Editing a minibinder against a Streptomyces luciferase-like domain-containing protein

Target sequence: MPGSTTGALAPVTAEELDERVATYRRLAEGRKEPAELNVLIQMVAVTEDREGAVRPMLPHVPHLSLEQALELPILLTGTLDEIVDQVRRQRERYGFSYLTVLEPYMEAFAPVIAALRGE

Starting binder sequence: MPKVILVDKDEEGLKLLEKALKLVEKYLNDEDYTVEVFRFGDKLFANIRSKDDSLKFAFLKSKYKS

Modelled complex:
Amino acid sequence: MPGSTTGALAPVTAEELDERVATYRRLAEGRKEPAELNVLIQMVAVTEDREGAVRPMLPHVPHLSLEQALELPILLTGTLDEIVDQVRRQRERYGFSYLTVLEPYMEAFAPVIAALRGE
Amino acid sequence: MPKVILVDKDEEGLKLLEKALKLVEKYLNDEDYTVEVFRFGDKLFANIRSKDDSLKFAFLKSKYKS
């Protein structure tokens, strides 16, 4: 990875991500130029059925309930408005400088980018 | 009008650049963006930044196909 990011955080709960971000910030305090934080989004699913989109991921996170998996910061699911809200909340909660999205989800994520501009 | 930086010129880098530019033109056309495509290891990144850095995104493609 380029030297300005901390990276792939799957599979972690929102609370574990809080702890990792806090650790990263503490370690970065002595750096001459602070690194930008980003997260690797591992799925973008525009859908009215968030549970249906997330349920197939549960075997990959066997220690999480469905309710916990629905809150994973690396899975963006829901209507366009819900995904935009998820991204805004993640930026506020974790302080990510930017998001990295896997190439197969570029088309699904592009309208989210546009909405984040405040259109 | 996007500014384009392509660090490595190869077929997969150009394909990712083209895809990123189409999305910028379709969805972000009223703002200046920089699109930078670069390679790190076996991965390609398309890094998209607005002129004032208020919006920053990256798309990741692995070159290795299995």

Every structure and effect described here came from computational prediction, and none was measured.

Trial 1. Leu44Ala, Leu60Ile and Lys61Asn, made together in the starting binder, gave a much lower predicted affinity. In the parent, Leu60 on the fourth strand lay against target Leu40 and Leu102 and formed backbone hydrogen bonds with target Val101 and Glu103, while binder Lys61 rested on that glutamate. The variant could not be placed reliably. Leu44 had no steady target contact, so shortening it may have weakened the binder's own fold, but the three effects could not be separated.

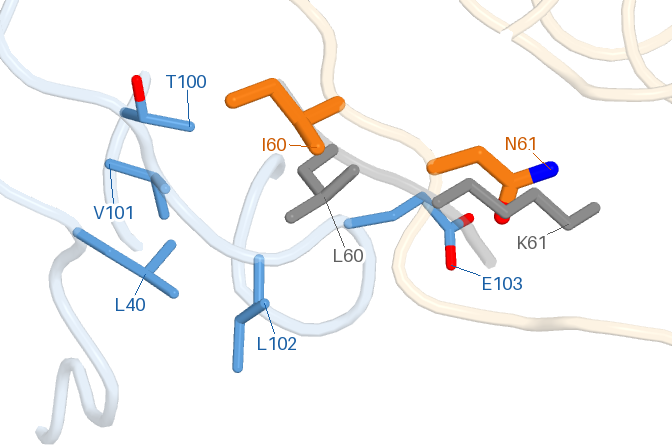
Leu60Ile and Lys61Asn laid onto the parent's pose near target Leu40 and Thr100 to Glu103, with old side chains gray, new ones orange and target residues blue. Dashes in these pictures mark polar contacts in a single prediction; only those that persist from model to model count as bonds in the text.

Trial 2. The pair Leu16Arg and Phe59Tyr was computed to be unfavorable. Leu16 on the binder's helix and Phe59 on its fourth strand had both touched target Met106, with Phe59 also reaching target Val101. No dependable binding mode emerged. A charge or a hydroxyl could be costly to bury against these nonpolar side chains, and either edit may have been responsible.

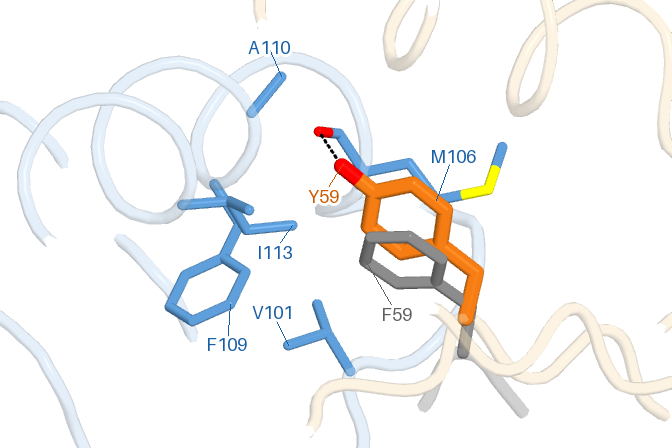
Phe59Tyr among target Val101, Met106, Phe109, Ala110 and Ile113.

Trial 3. Phe57Thr, Ala58Gly and Phe59Leu were predicted to destabilize the complex. The parent's two rings had covered target Ile113, Val101 and Met106, and Ala58 between them had paired its backbone with target Leu99 and Val101. The variant's position was uncertain. Smaller side chains would bury less surface, and glycine tends to loosen a strand, so both packing and pairing may have suffered.

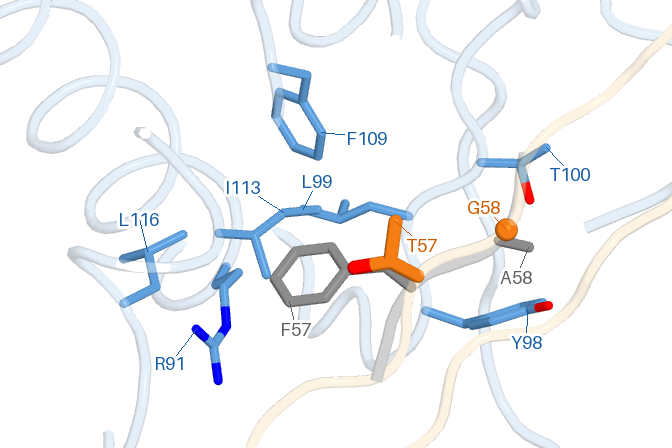
Ala58Gly and Phe57Thr with target residues including Tyr98, Leu99, Thr100 and Ile113.

Trial 4. Phe40Ile left predicted affinity about the same, and the parent was retained. Phe40, on the binder's second strand, had only grazed target Met1, and isoleucine made no steady contact. Elsewhere, binder Phe57 gained contact with target Leu99 and binder Phe59 with target Phe109, without a net benefit.

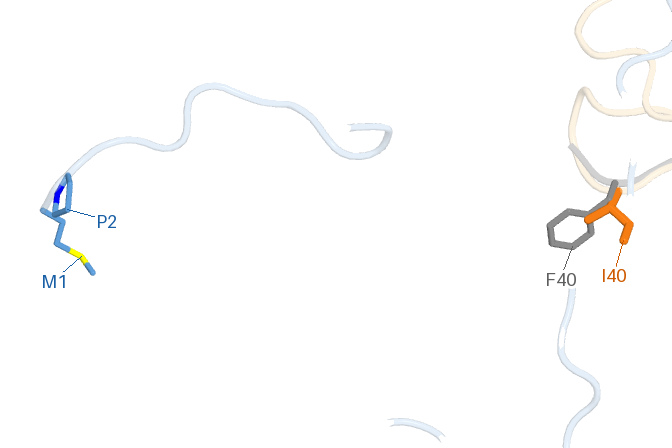
Phe40Ile beside target Met1 and Pro2.

Trial 5. Phe40Leu was computed to be neutral and was not kept. Leucine also lost the light contact with target Met1, while binder Phe57 again reached target Leu99. The two replacements suggested that the ring at position 40 contributed little.

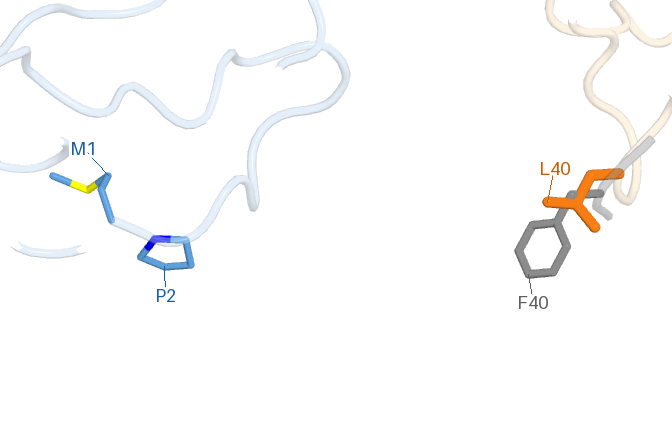
Phe40Leu beside target Met1 and Pro2.

Trial 6. With Leu16Ile, Lys19Trp and Lys56Tyr, predicted affinity was lower. The parent's Leu16 and Lys19 had leaned on target Met106, and its Lys19 and Lys56 had formed salt bridges with target Glu103 and Glu36, respectively. Removing two positive charges that faced acidic residues was a plausible cause, although there was no trustworthy model of the new complex to show it.

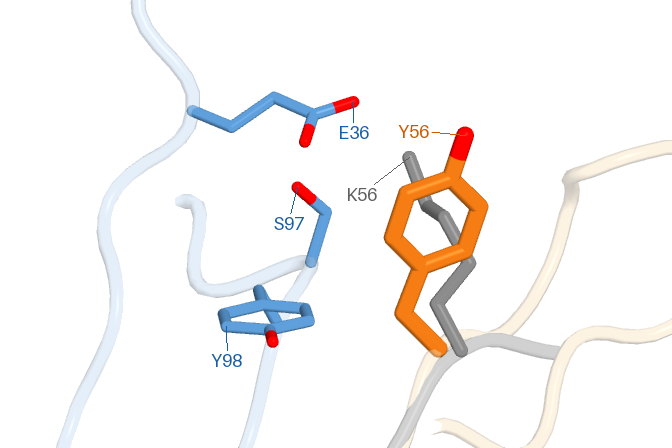
Lys56Tyr near target Glu36, Ser97 and Tyr98.

Trial 7. Leu28Val with Phe57Asp was computed to be strongly unfavorable. Leu28, in the loop after the binder's helix, had covered target Ile113 and Ala114, and binder Phe57 had met the same isoleucine. The variant found no well-defined placement. Aspartate would probably pay heavily for shedding water against this hydrophobic patch, though the shorter valine may also have contributed.

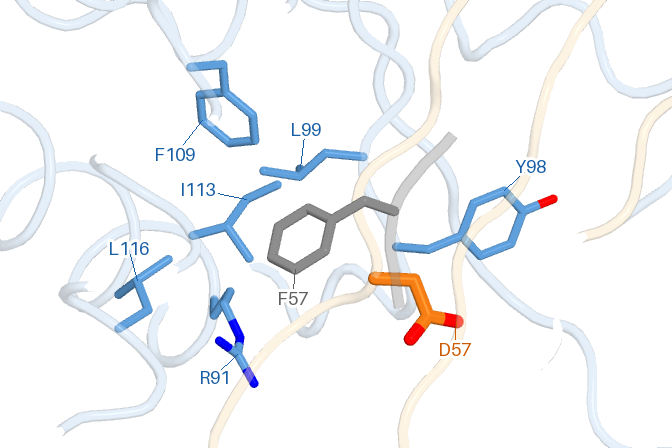
Phe57Asp with target residues including Leu99, Phe109, Ile113 and Leu116.

Trial 8. Asp52Lys gave a higher predicted affinity, and this variant became the parent. The aspartate, in the loop before the binder's fourth strand, had no steady partner, and the lysine only brushed target Gly118. Nearby, binder Asn47, Asp53 and Ser54 gained hydrogen bonds to target Tyr98, the Gly118 backbone and Arg91, respectively, while binder Leu55 lost contact with target Arg117. The benefit therefore seemed indirect: reversing the charge may have helped the loop settle near the target's acidic C-terminal residue.

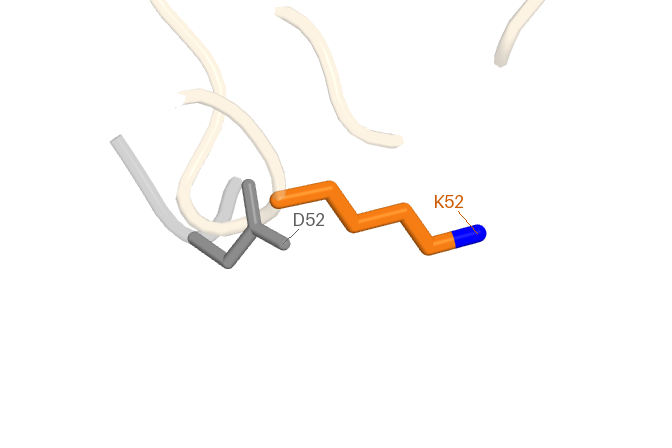
Asp52Lys, with the old binder laid onto the new pose and no target residue close enough to be drawn.

Trial 9. Lys61Tyr made no appreciable difference to predicted affinity and was not adopted. Both side chains lay against target Glu103 from the binder's fourth strand, suggesting that this contact did not require a positive charge.

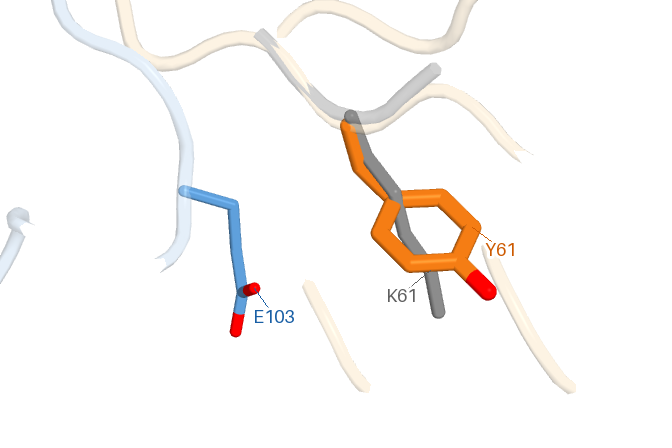
Lys61Tyr next to target Glu103.

Trial 10. Leu23Arg was predicted to leave the complex about as stable, so the parent stayed. Leucine on the binder's helix had touched target Met106, Glu107 and Ala110, whereas arginine scarcely reached Glu107. Binder Ala20, Leu21 and Val24 took up contact with target Met106 as binder Leu16 lost it, and binder Lys19 lost its salt bridge. The helix apparently shifted to accommodate the charge, trading one set of contacts for another.

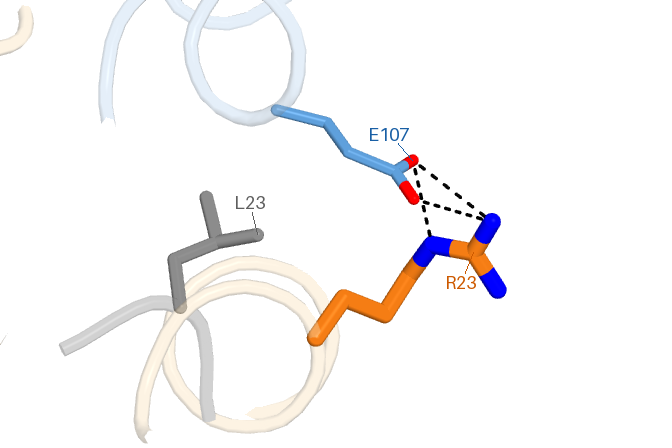
Leu23Arg near target Glu107, with the old binder laid onto the new pose.

Trial 11. Leu16Glu was predicted to destabilize the complex severely. The leucine had rested on target Met106, and with glutamate there the binder had no reliable placement. As a lone edit, this showed that position 16 mattered, probably because a carboxylate suited neither the methionine nor the nonpolar packing around it.

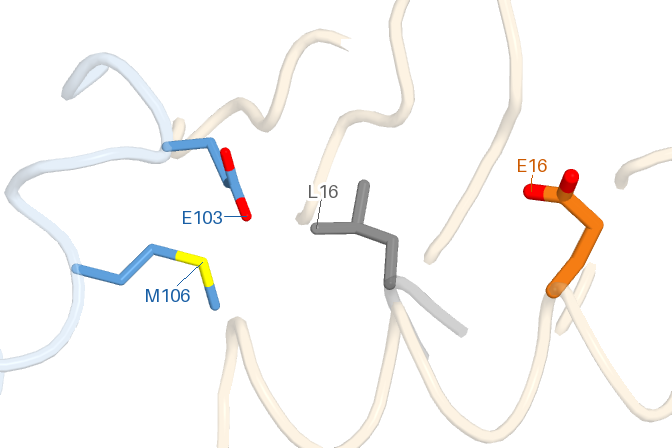
Leu16Glu laid onto the parent's pose near target Glu103 and Met106.

Trial 12. Phe38Ile and Phe57Leu were computed to be neutral together and were not carried forward. Either residue at binder position 38 only skimmed target Pro2. Binder Phe57 had contacted target Leu99, Phe109, Ile113 and Leu116, of which leucine kept Leu99 and Ile113. A smaller hydrophobic residue thus seemed tolerable, perhaps helped by new hydrogen bonds from binder Tyr27 and Arg49 to target Glu107 and Tyr98.

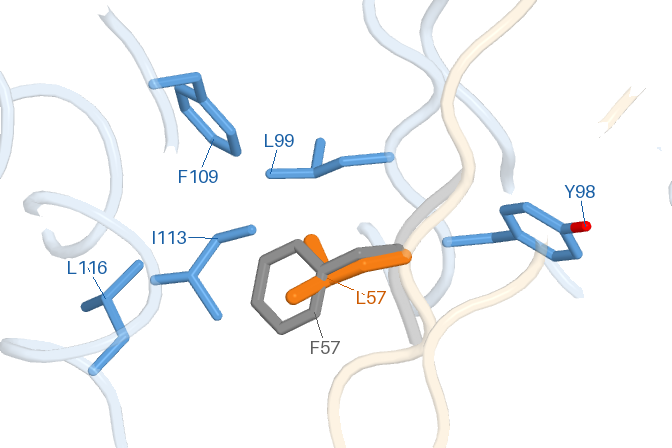
Phe57Leu among target Tyr98, Leu99, Phe109, Ile113 and Leu116.

Trial 13. After Asp30Lys and Leu60Ile, predicted affinity was essentially unchanged, and the parent stood. Binder position 30, in a loop, lost its salt bridge with target Arg117. Binder Ile60 no longer reached target Leu40 but kept both backbone hydrogen bonds and its contacts with target Thr100 and Leu102. The salt bridge appeared dispensable, and Leu60Ile alone looked an unlikely explanation for trial 1.

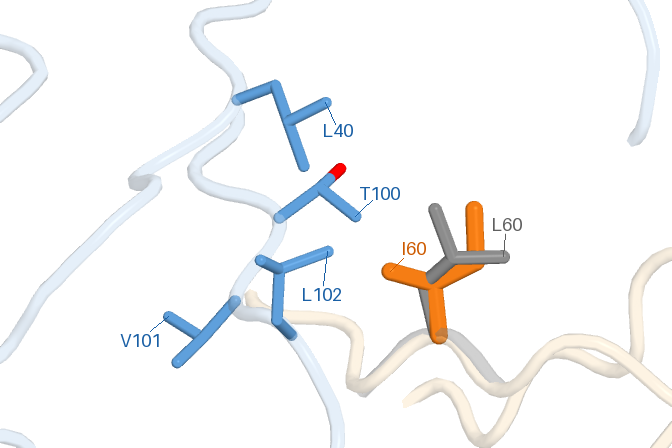
Leu60Ile near target Leu40, Thr100, Val101 and Leu102.

Trial 14. Lys19Arg, Leu23Ile and Asp53Ser were computed to be favorable, and all three passed into the parent. Binder Lys19 had formed a salt bridge only with target Glu103. Arginine, with its broader charged group, bridged target Glu103 and Glu107 and hydrogen bonded to the Glu103 backbone. Binder Ile23 stayed on target Met106 and Ala110 but left Glu107. Binder Ser53 kept the hydrogen bond to target Gly118 and added packing there, while binder Leu55 gained backbone pairing with target Glu119. The gain could have come from the helix, the loop or both.

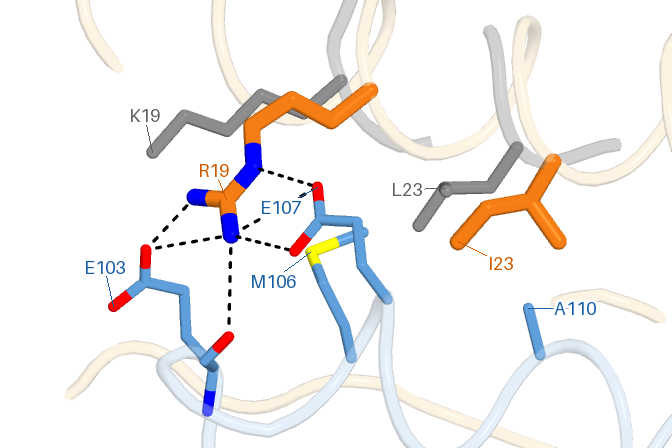
Lys19Arg and Leu23Ile facing target Glu103, Met106, Glu107 and Ala110.

Trial 15. Tyr33Glu plus Leu60Phe lowered predicted affinity. Glu33, on the binder's second strand, turned a faint contact with target Arg117 into a salt bridge, and Phe60 kept the leucine's partners. However, binder Tyr27 and Ser54 lost backbone hydrogen bonds to target Arg117 and Glu119, and binder Ser53 lost its packing against target Gly118. A looser hold on the target's tail may have outweighed the new charge pair, though neither edit was tested alone.

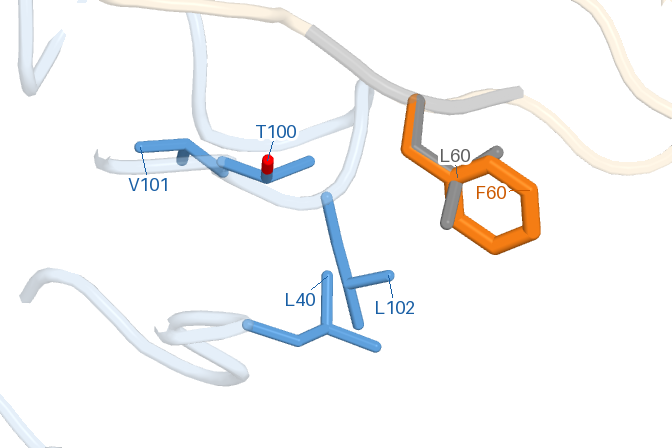
Leu60Phe near target Leu40, Thr100, Val101 and Leu102.

Trial 16. The loop edits Glu31Leu, Ser53Tyr and Ser54Asn had no clear computed effect and were not kept. Binder Leu31 gained contact with target Arg117, and binder Lys61 formed a salt bridge with target Glu103. Replacing the serines cost hydrogen bonds to target Gly118 and Arg91, although backbone pairing with target Glu119 survived. The gains and losses presumably offset each other.

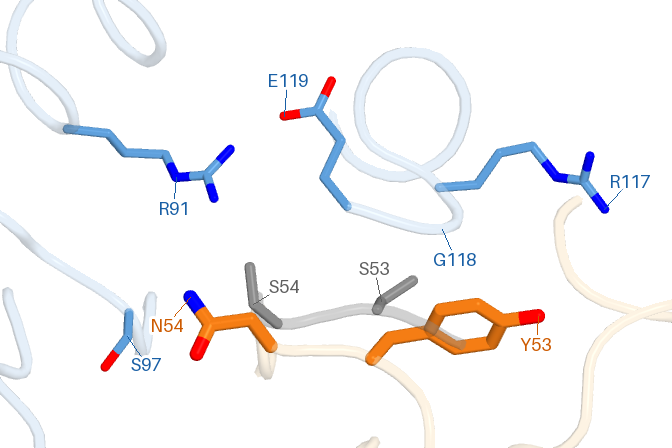
Ser54Asn and Ser53Tyr with target Arg91, Ser97 and Arg117 to Glu119.

Trial 17. Ser54Lys and Leu60Tyr left predicted affinity level with that of the parent, which was retained. Binder Lys54 gave up the hydrogen bond to target Arg91. Binder Tyr60 preserved the strand pairing, added packing against target Thr100 and Val101, and hydrogen bonded to target Gln42. There was evidently room for a ring here, which argued against bulk alone as the explanation for trial 15.

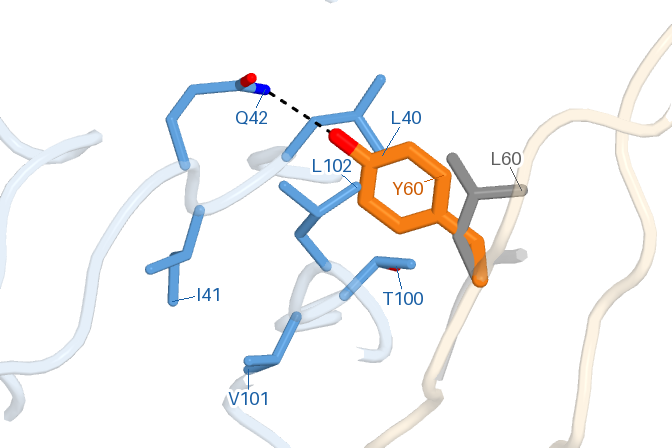
Leu60Tyr with target Leu40 to Gln42 and Thr100 to Leu102.

Trial 18. Asn47Glu and Phe57Tyr were predicted to stabilize the complex, and both were kept. Glu47, on the binder's third strand, retained the hydrogen bond to target Tyr98 and also lay against it, perhaps because of its greater length. Binder Tyr57 held target Leu99, Phe109 and Ile113 but not Leu116, and binder Ser54 lost a hydrogen bond to the target's Glu119 backbone. These mixed changes did not fully explain the gain or assign it to either edit.

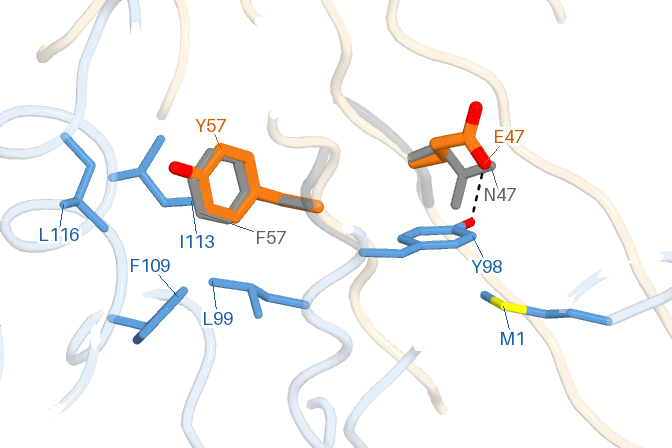
Phe57Tyr and Asn47Glu with target residues including Tyr98, Leu99, Phe109 and Ile113.

The best design overall came from trial 18 and carried Lys19Arg, Leu23Ile, Asn47Glu, Asp52Lys, Asp53Ser and Phe57Tyr. Its predicted affinity was much higher than that of the starting binder, and its interface was modelled with confidence.

Final binder sequence: MPKVILVDKDEEGLKLLERALKIVEKYLNDEDYTVEVFRFGDKLFAEIRSKKSSLKYAFLKSKYKS

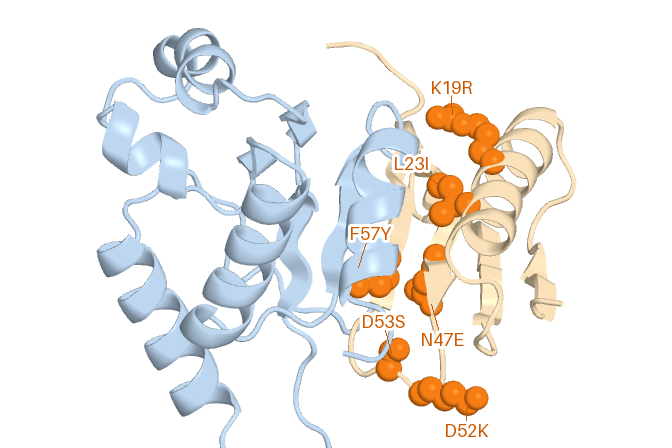
The whole final complex, with the target pale blue, the binder pale orange and side chains that differ from the start as orange spheres.

The predictions favored a binder strand, positions 56 to 60, that paired its backbone with target Ser97 to Glu103 and laid largely nonpolar side chains on the neighboring surface. Position 57 accepted phenylalanine, tyrosine or leucine against target Leu99 and Ile113, and position 60 accepted leucine, isoleucine or tyrosine. Binder Lys56, facing target Glu36, stayed in the best design along with Ala58 and Phe59, though these were only ever changed in combinations.

Along the target's helix, the predictions favored binder Leu16 and an aliphatic residue at 23 on target Met106, with binder Tyr27 and Leu28 covering the surface around target Ala114. At the polar edges, the favored combinations put binder Arg19 between target Glu103 and Glu107, binder Glu47 on target Tyr98, and lysine and serine in place of the aspartates at 52 and 53 near the target's tail. The clearest thing to avoid was an acidic residue at binder position 16 and probably at 57. Combinations that trimmed positions 57 to 59 together, or removed the positive charges at both 19 and 56, were also predicted to be unfavorable.